Side-chain changes in a minibinder against a Nudix hydrolase domain

The target is a Nudix hydrolase domain-containing protein. Its binding site spans a helix rich in glutamate, the loop leading into it, and neighboring strands.

Target sequence: MQFLYISMVIASNAIILKDKEILLVKRSDYTKAFPKCWACPGGRADEGETPEQAVERELKEEINLDFKPTKLFATGKWKDRDLYRFLGQWSGDIKLQEEELTEYDWFSYEDAVKLDLAFDYREIIERLRKEGLI

Starting minibinder, 94 residues: NNEKDIAEILKKLSPEEAKKFLKTLAELKKKLPKEIKAIIEIAKKSIKLGYDPLNTLQMLLHLANKGGKEAVEEFSKIVDKAVEELEEKQKAKQ

At the start, the binder's fourth helix sets Asn55, Met59 and His62 against the target's strands. Binder Tyr51 rests on the target's helix, while the binder's fifth helix covers target Met8 and the loop around Gly48.

All structures and outcomes here are computed, not measured in an experiment. Each round alters the running best, initially the starting design, and changes carry forward only if they improve on it.

What binding outcome is expected for A82L relative to the starting design? It is likely to be greatly impaired. Binder Ala82, in the fifth helix, grazes target Gly48, Thr50 and Gln53. With leucine there, the binder cannot be placed reliably, perhaps because the larger side chain lacks room.

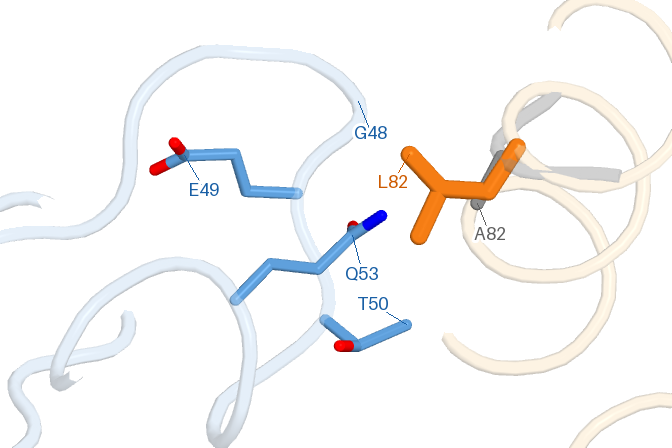
A82L laid onto the earlier pose near target Gly48, Thr50 and Gln53, with the old side chain gray, the new one orange and target residues blue. Each close-up shows one of several predicted models, with close polar atoms joined by dashes; the description keeps to bonds found in a majority of the models.

Is D52N/K66Y predicted to be a poorer binder than the running best? Yes, far poorer. Binder Asp52, in a loop, lightly touches target Thr70, and Lys66, in the fourth helix, forms a salt bridge with target Asp82. Both charges go at once and no dependable complex emerges, so this round cannot apportion the loss.

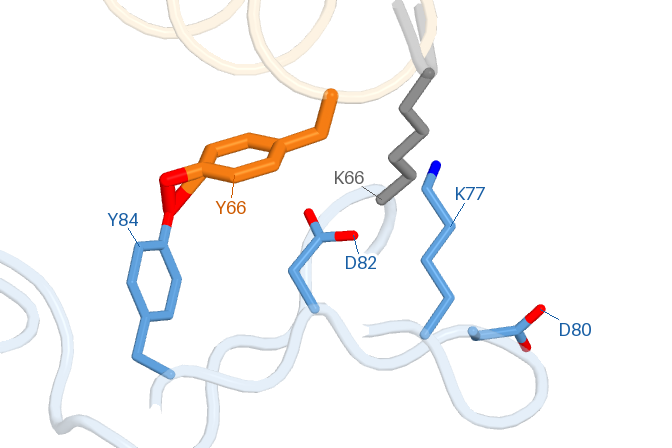
K66Y near target Lys77, Asp80, Asp82 and Tyr84.

Does A38E/K66Y give better predicted affinity than the running best? Yes, far better, and both changes carry forward. Binder Tyr66 lies against target Lys77, replacing the salt bridge to Asp82, while position 38, in the third helix, has no lasting target contact before or after. An aromatic ring may suit lysine's long hydrocarbon stem, but neither change is tested alone. Since the previous variant also has Tyr66, the contrast suggests that D52N hurts, A38E helps, or both.

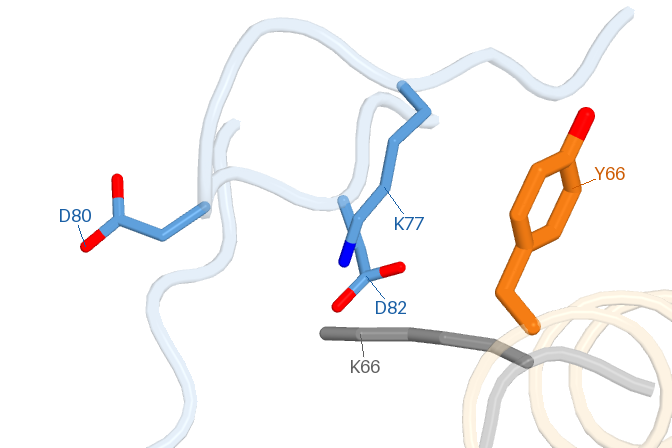
K66Y near target Lys77, Asp80 and Asp82.

How is binding expected to fare with E85K? It is likely improved, and Lys85 joins the running best. Binder Glu85, in the fifth helix, has no regular partner on the target, whereas lysine hydrogen-bonds to the backbone of target Glu47. A positive charge probably also suits this acidic loop.

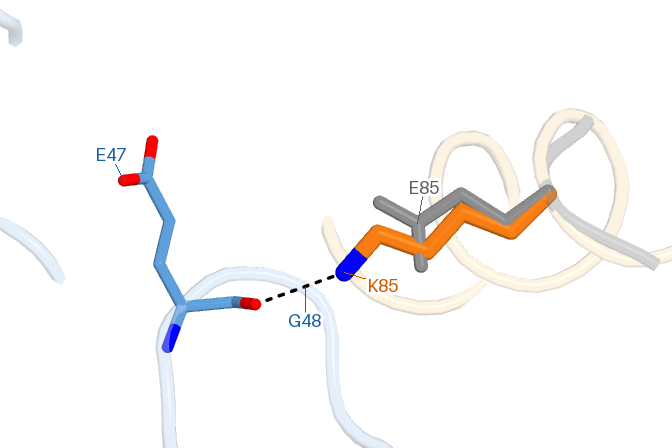
E85K beside target Glu47 and Gly48.

Is D52Y/E74A a poorer binder in the prediction? No, it is about equivalent, and neither change is kept. Binder Tyr52 meets target Thr70 more fully than aspartate does, and Ala74, in the fifth helix, retains the contact with target Met8. The glutamate seems dispensable, although the two changes could offset each other.

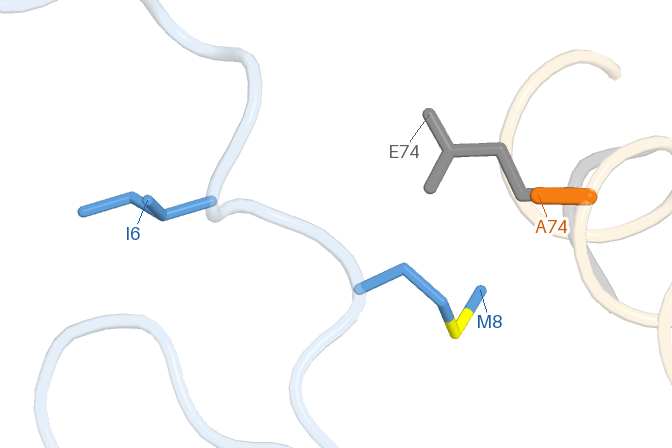
E74A beside target Ile6 and Met8.

Does E74K improve the computed affinity? No, it stays about equal. Binder Lys74 still lies against target Met8 and adds a hydrogen bond to the backbone of Ile6. An extra bond need not bring a gain, and this position appears to tolerate either charge.

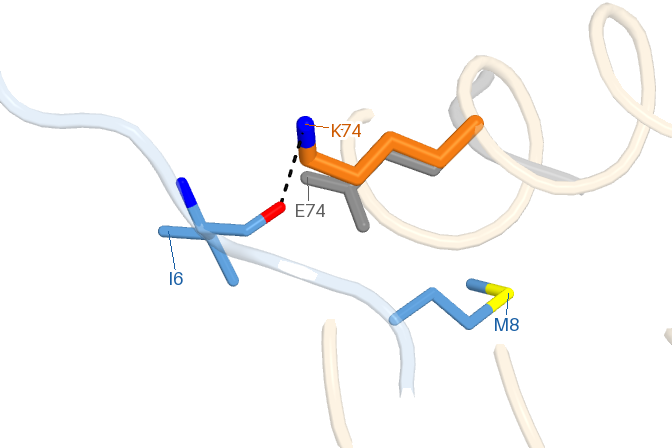
E74K beside target Ile6 and Met8.

What is the expected effect of N55E/H62S on binding? It is likely to be severely impaired. Binder Asn55 hydrogen-bonds to the backbone of target Thr70 and Leu72. Binder His62 bonds to target Thr75 and Asp82 while nestling against Gly76 and Tyr84. Replacing both leaves no trustworthy docking, plausibly because glutamate lacks the amide's hydrogen-bond donor and serine lacks the ring's reach.

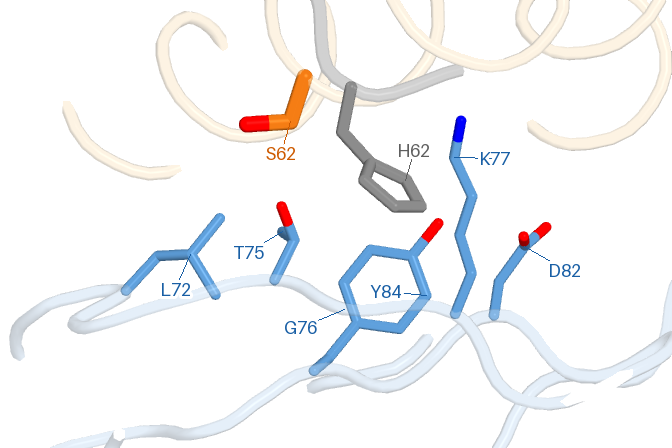
H62S among target Thr75, Gly76, Asp82 and Tyr84.

Is G50E modelled as a poorer binder than the running best? Yes, much poorer. Binder Gly50, in a loop, hydrogen-bonds through its backbone to target Lys68, and with glutamate the binder's placement becomes uncertain. That contact does not explain the loss, since an acid near lysine would ordinarily look attractive.

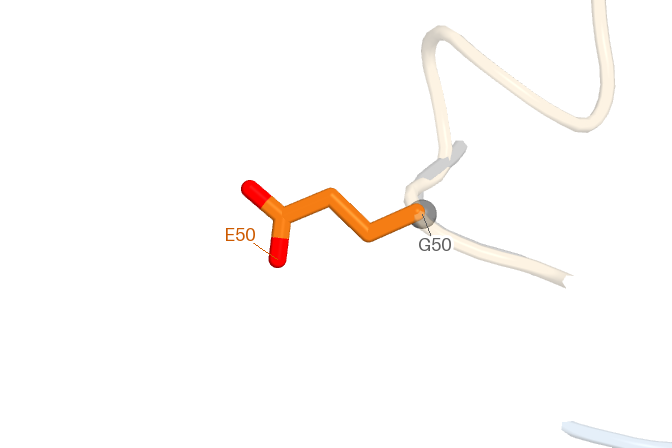
G50E, with no target residue near enough to be drawn.

Does G50Q give better predicted affinity? No, about equal affinity. Binder Gln50 only brushes target Lys68, and the backbone bond is gone. Neither glycine nor that bond seems essential, which points to charge as glutamate's problem, perhaps through repulsion from the target's acidic helix.

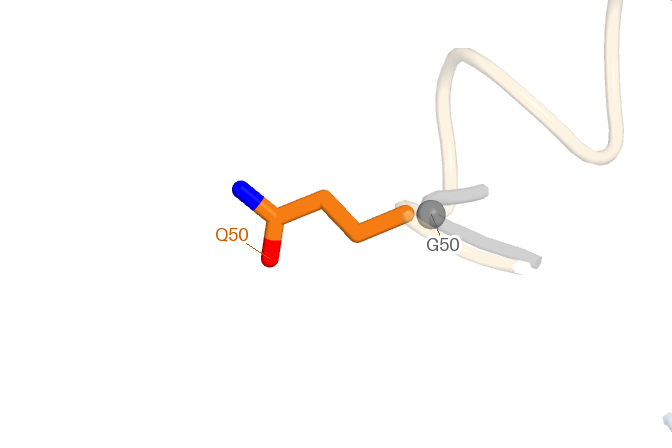
G50Q, with no target residue near enough to be drawn.

How is N55S/Q58R expected to bind relative to the running best? Likely far more weakly. Binder Ser55 keeps the backbone bond to target Leu72 but loses Thr70 and Lys71. Also in the fourth helix, Arg58 bonds to the backbone of target Leu72 and Phe73, where Gln58 only skims Leu72 and Thr75. The new contacts may not replace what asparagine supplies, or arginine may carry its own cost.

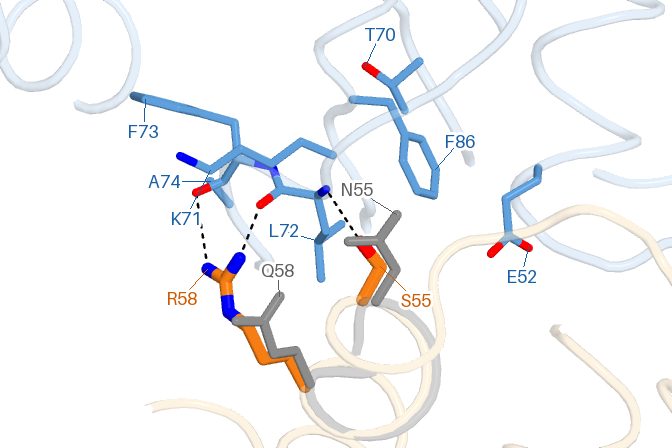
N55S/Q58R near target Thr70, Lys71, Leu72 and Phe73.

Is N55F/H62N predicted to be a poorer binder? Yes, by a wide margin. Binder Phe55 spreads over target Glu52, Pro69, Thr70, Lys71 and Phe86, but its ring cannot make asparagine's hydrogen bonds. Binder Asn62 bonds to the backbone of target Leu72 in place of histidine's partners, and binder Met59 leaves target Pro51 and Tyr84. Broad contact seems a poor substitute for the original polar pairings.

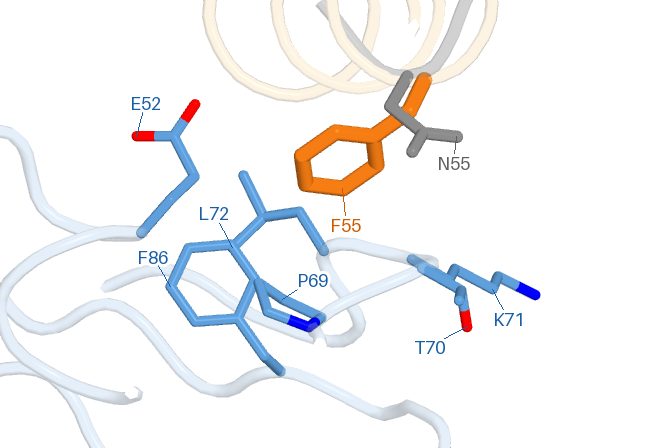
N55F near target Glu52, Pro69, Thr70, Lys71 and Phe86, with the old binder laid onto the new pose.

Does H62E raise the modelled affinity? No, it falls steeply. Binder Glu62 makes only glancing contact with target Leu72, the binder shifts, and its Asn55 loses the bond to that residue's backbone. This change isolates position 62. The histidine ring probably matters for both fit and hydrogen bonding, and glutamate may also be repelled by target Asp82.

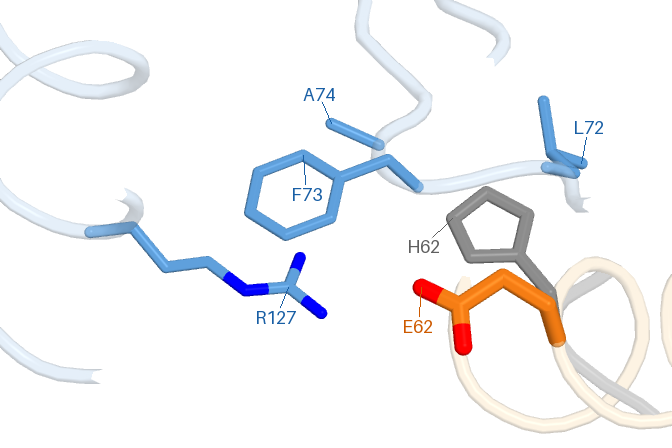
H62E near target Leu72, Phe73, Ala74 and Arg127, with the old binder laid onto the new pose.

What binding outcome is expected for A82P? It is likely to be heavily impaired. Binder Pro82 presses on target Gln53, replacing alanine's light contacts. Proline tends to distort a helix, so together with the leucine result this suggests a need for a small residue that favors helices.

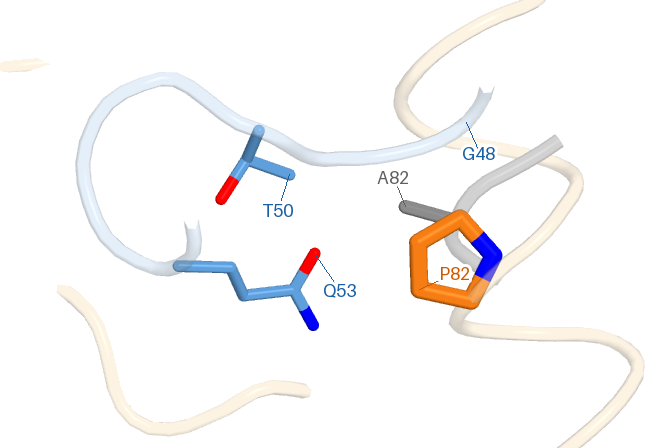
A82P near target Gly48, Thr50 and Gln53.

Is G50K computed to be a poorer binder? No, an equivalent one. Like glutamine, binder Lys50 gives up the backbone bond and scarcely reaches target Lys68. Tolerance of both a neutral and a positive side chain supports the idea that negative charge is the difficulty here.

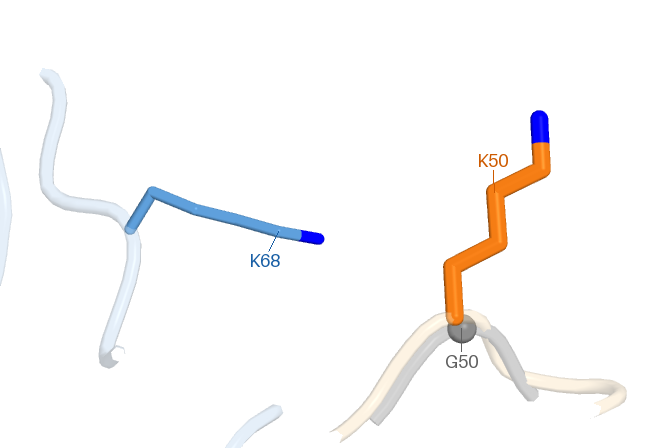
G50K beside target Lys68.

Does N55E/H62V give better predicted affinity? No, far poorer affinity. Binder Glu55 rests on target Thr70 and binder Val62 on target Leu72, without the former hydrogen bonds. The binder moves, and its Met59 trades target Pro51 and Tyr84 for Glu52 and Leu72. The original pair may hold the fourth helix in register.

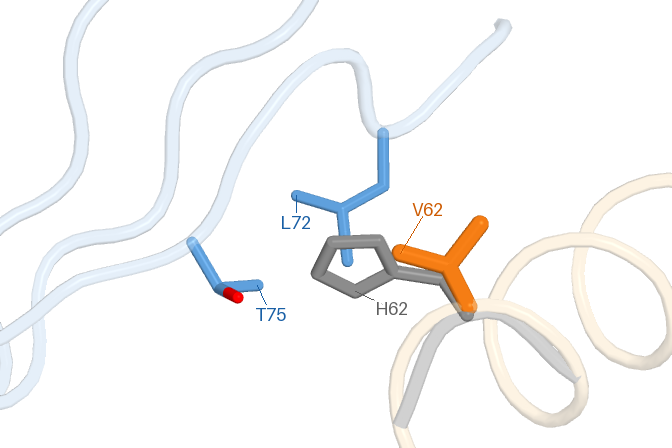
H62V near target Leu72 and Thr75, with the old binder laid onto the new pose.

How is binding expected to respond to I78F/K85E? It is likely to be greatly impaired. Binder Ile78, in the fifth helix, fits against target Met8, Gly48 and Glu49, and binder Lys85 bonds to target Glu47. The variant has no reliable bound arrangement. It reverses the favorable E85K change, and phenylalanine may crowd the loop, but its share of the loss is unknown.

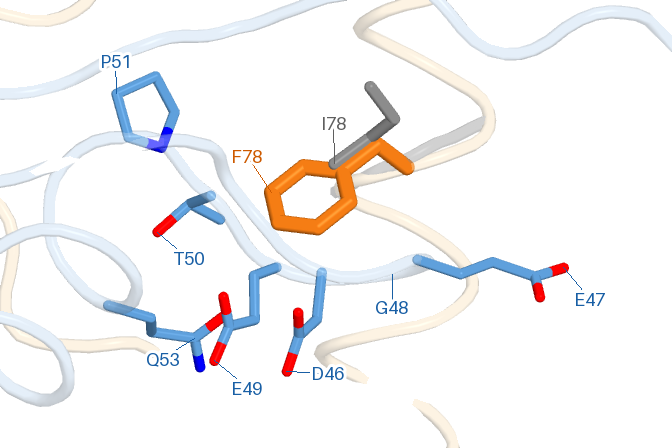
I78F laid onto the earlier pose near target Glu47, Gly48, Glu49 and Thr50.

Is D52L predicted to be a poorer binder? Yes, much poorer. Binder Leu52 grazes target Thr70 just as aspartate does, so the local contact offers no explanation. Elsewhere, binder His62 loses its bond to target Thr75, and binder Ile78 exchanges target Gly48 for Thr50. The effect may be indirect, though lost charge alone hardly fits, since tyrosine is tolerated here alongside E74A.

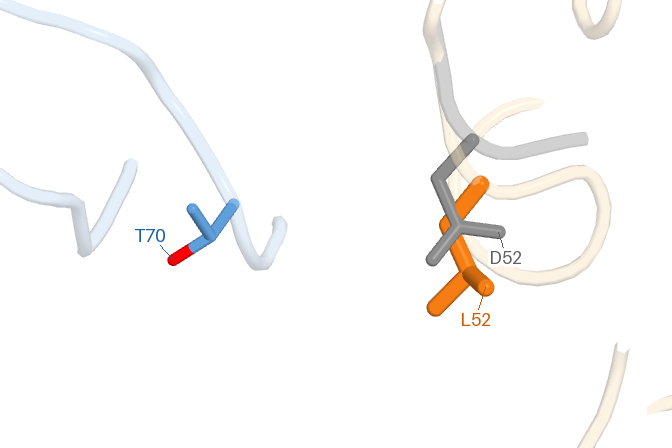
D52L beside target Thr70.

Does Y51R improve the expected affinity? No, it is far poorer. Binder Tyr51 extends from its loop across target Glu52, Gln53 and Glu56, hydrogen-bonding to Glu56. Arginine forms a salt bridge with target Glu52 and a hydrogen bond to Thr50, but leaves Gln53 and Glu56. The ring's coverage of this helix appears to matter more than a complementary charge.

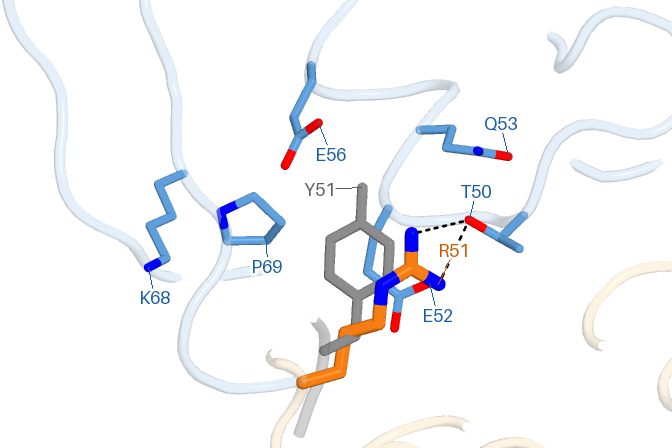
Y51R near target Thr50, Glu52, Gln53 and Glu56.

The best design overall carries A38E/K66Y/E85K. It has a confidently modelled interface and is predicted to bind far better than the start.

Its sequence: NNEKDIAEILKKLSPEEAKKFLKTLAELKKKLPKEIKEIIEIAKKSIKLGYDPLNTLQMLLHLANYGGKEAVEEFSKIVDKAVEKLEEKQKAKQ

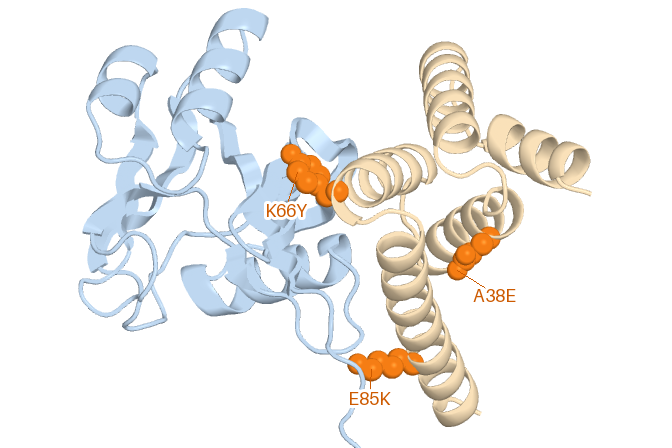
The whole final complex, with the target pale blue, the binder pale orange and the A38E/K66Y/E85K side chains as orange spheres.

The predictions favor a binder that meets the target's strands with precise hydrogen bonds and its helix with an aromatic ring. Binder His62 pairs with target Thr75 and Asp82, and binder Tyr51 covers target Glu52, Gln53 and Glu56. Single changes support both. Binder Asn55 bonds to the strand backbone, and every variant replacing it fares far worse, though always with a second change. Binder Met59, Leu63 and Phe75, never varied, supply nonpolar contact around target Met8, Pro51 and Tyr84.

Around that core, the predictions favor lysine at binder position 85, facing the acidic loop, a small alanine at 82, and Tyr66 together with Glu38. Keeping Ile78 and Asp52 is the cautious choice. Position 74 is permissive, and 50 accepts glycine, glutamine or lysine. The changes to avoid, as far as the predictions go, are glutamate at 50 or 62, arginine at 51, leucine at 52, and leucine or proline at 82.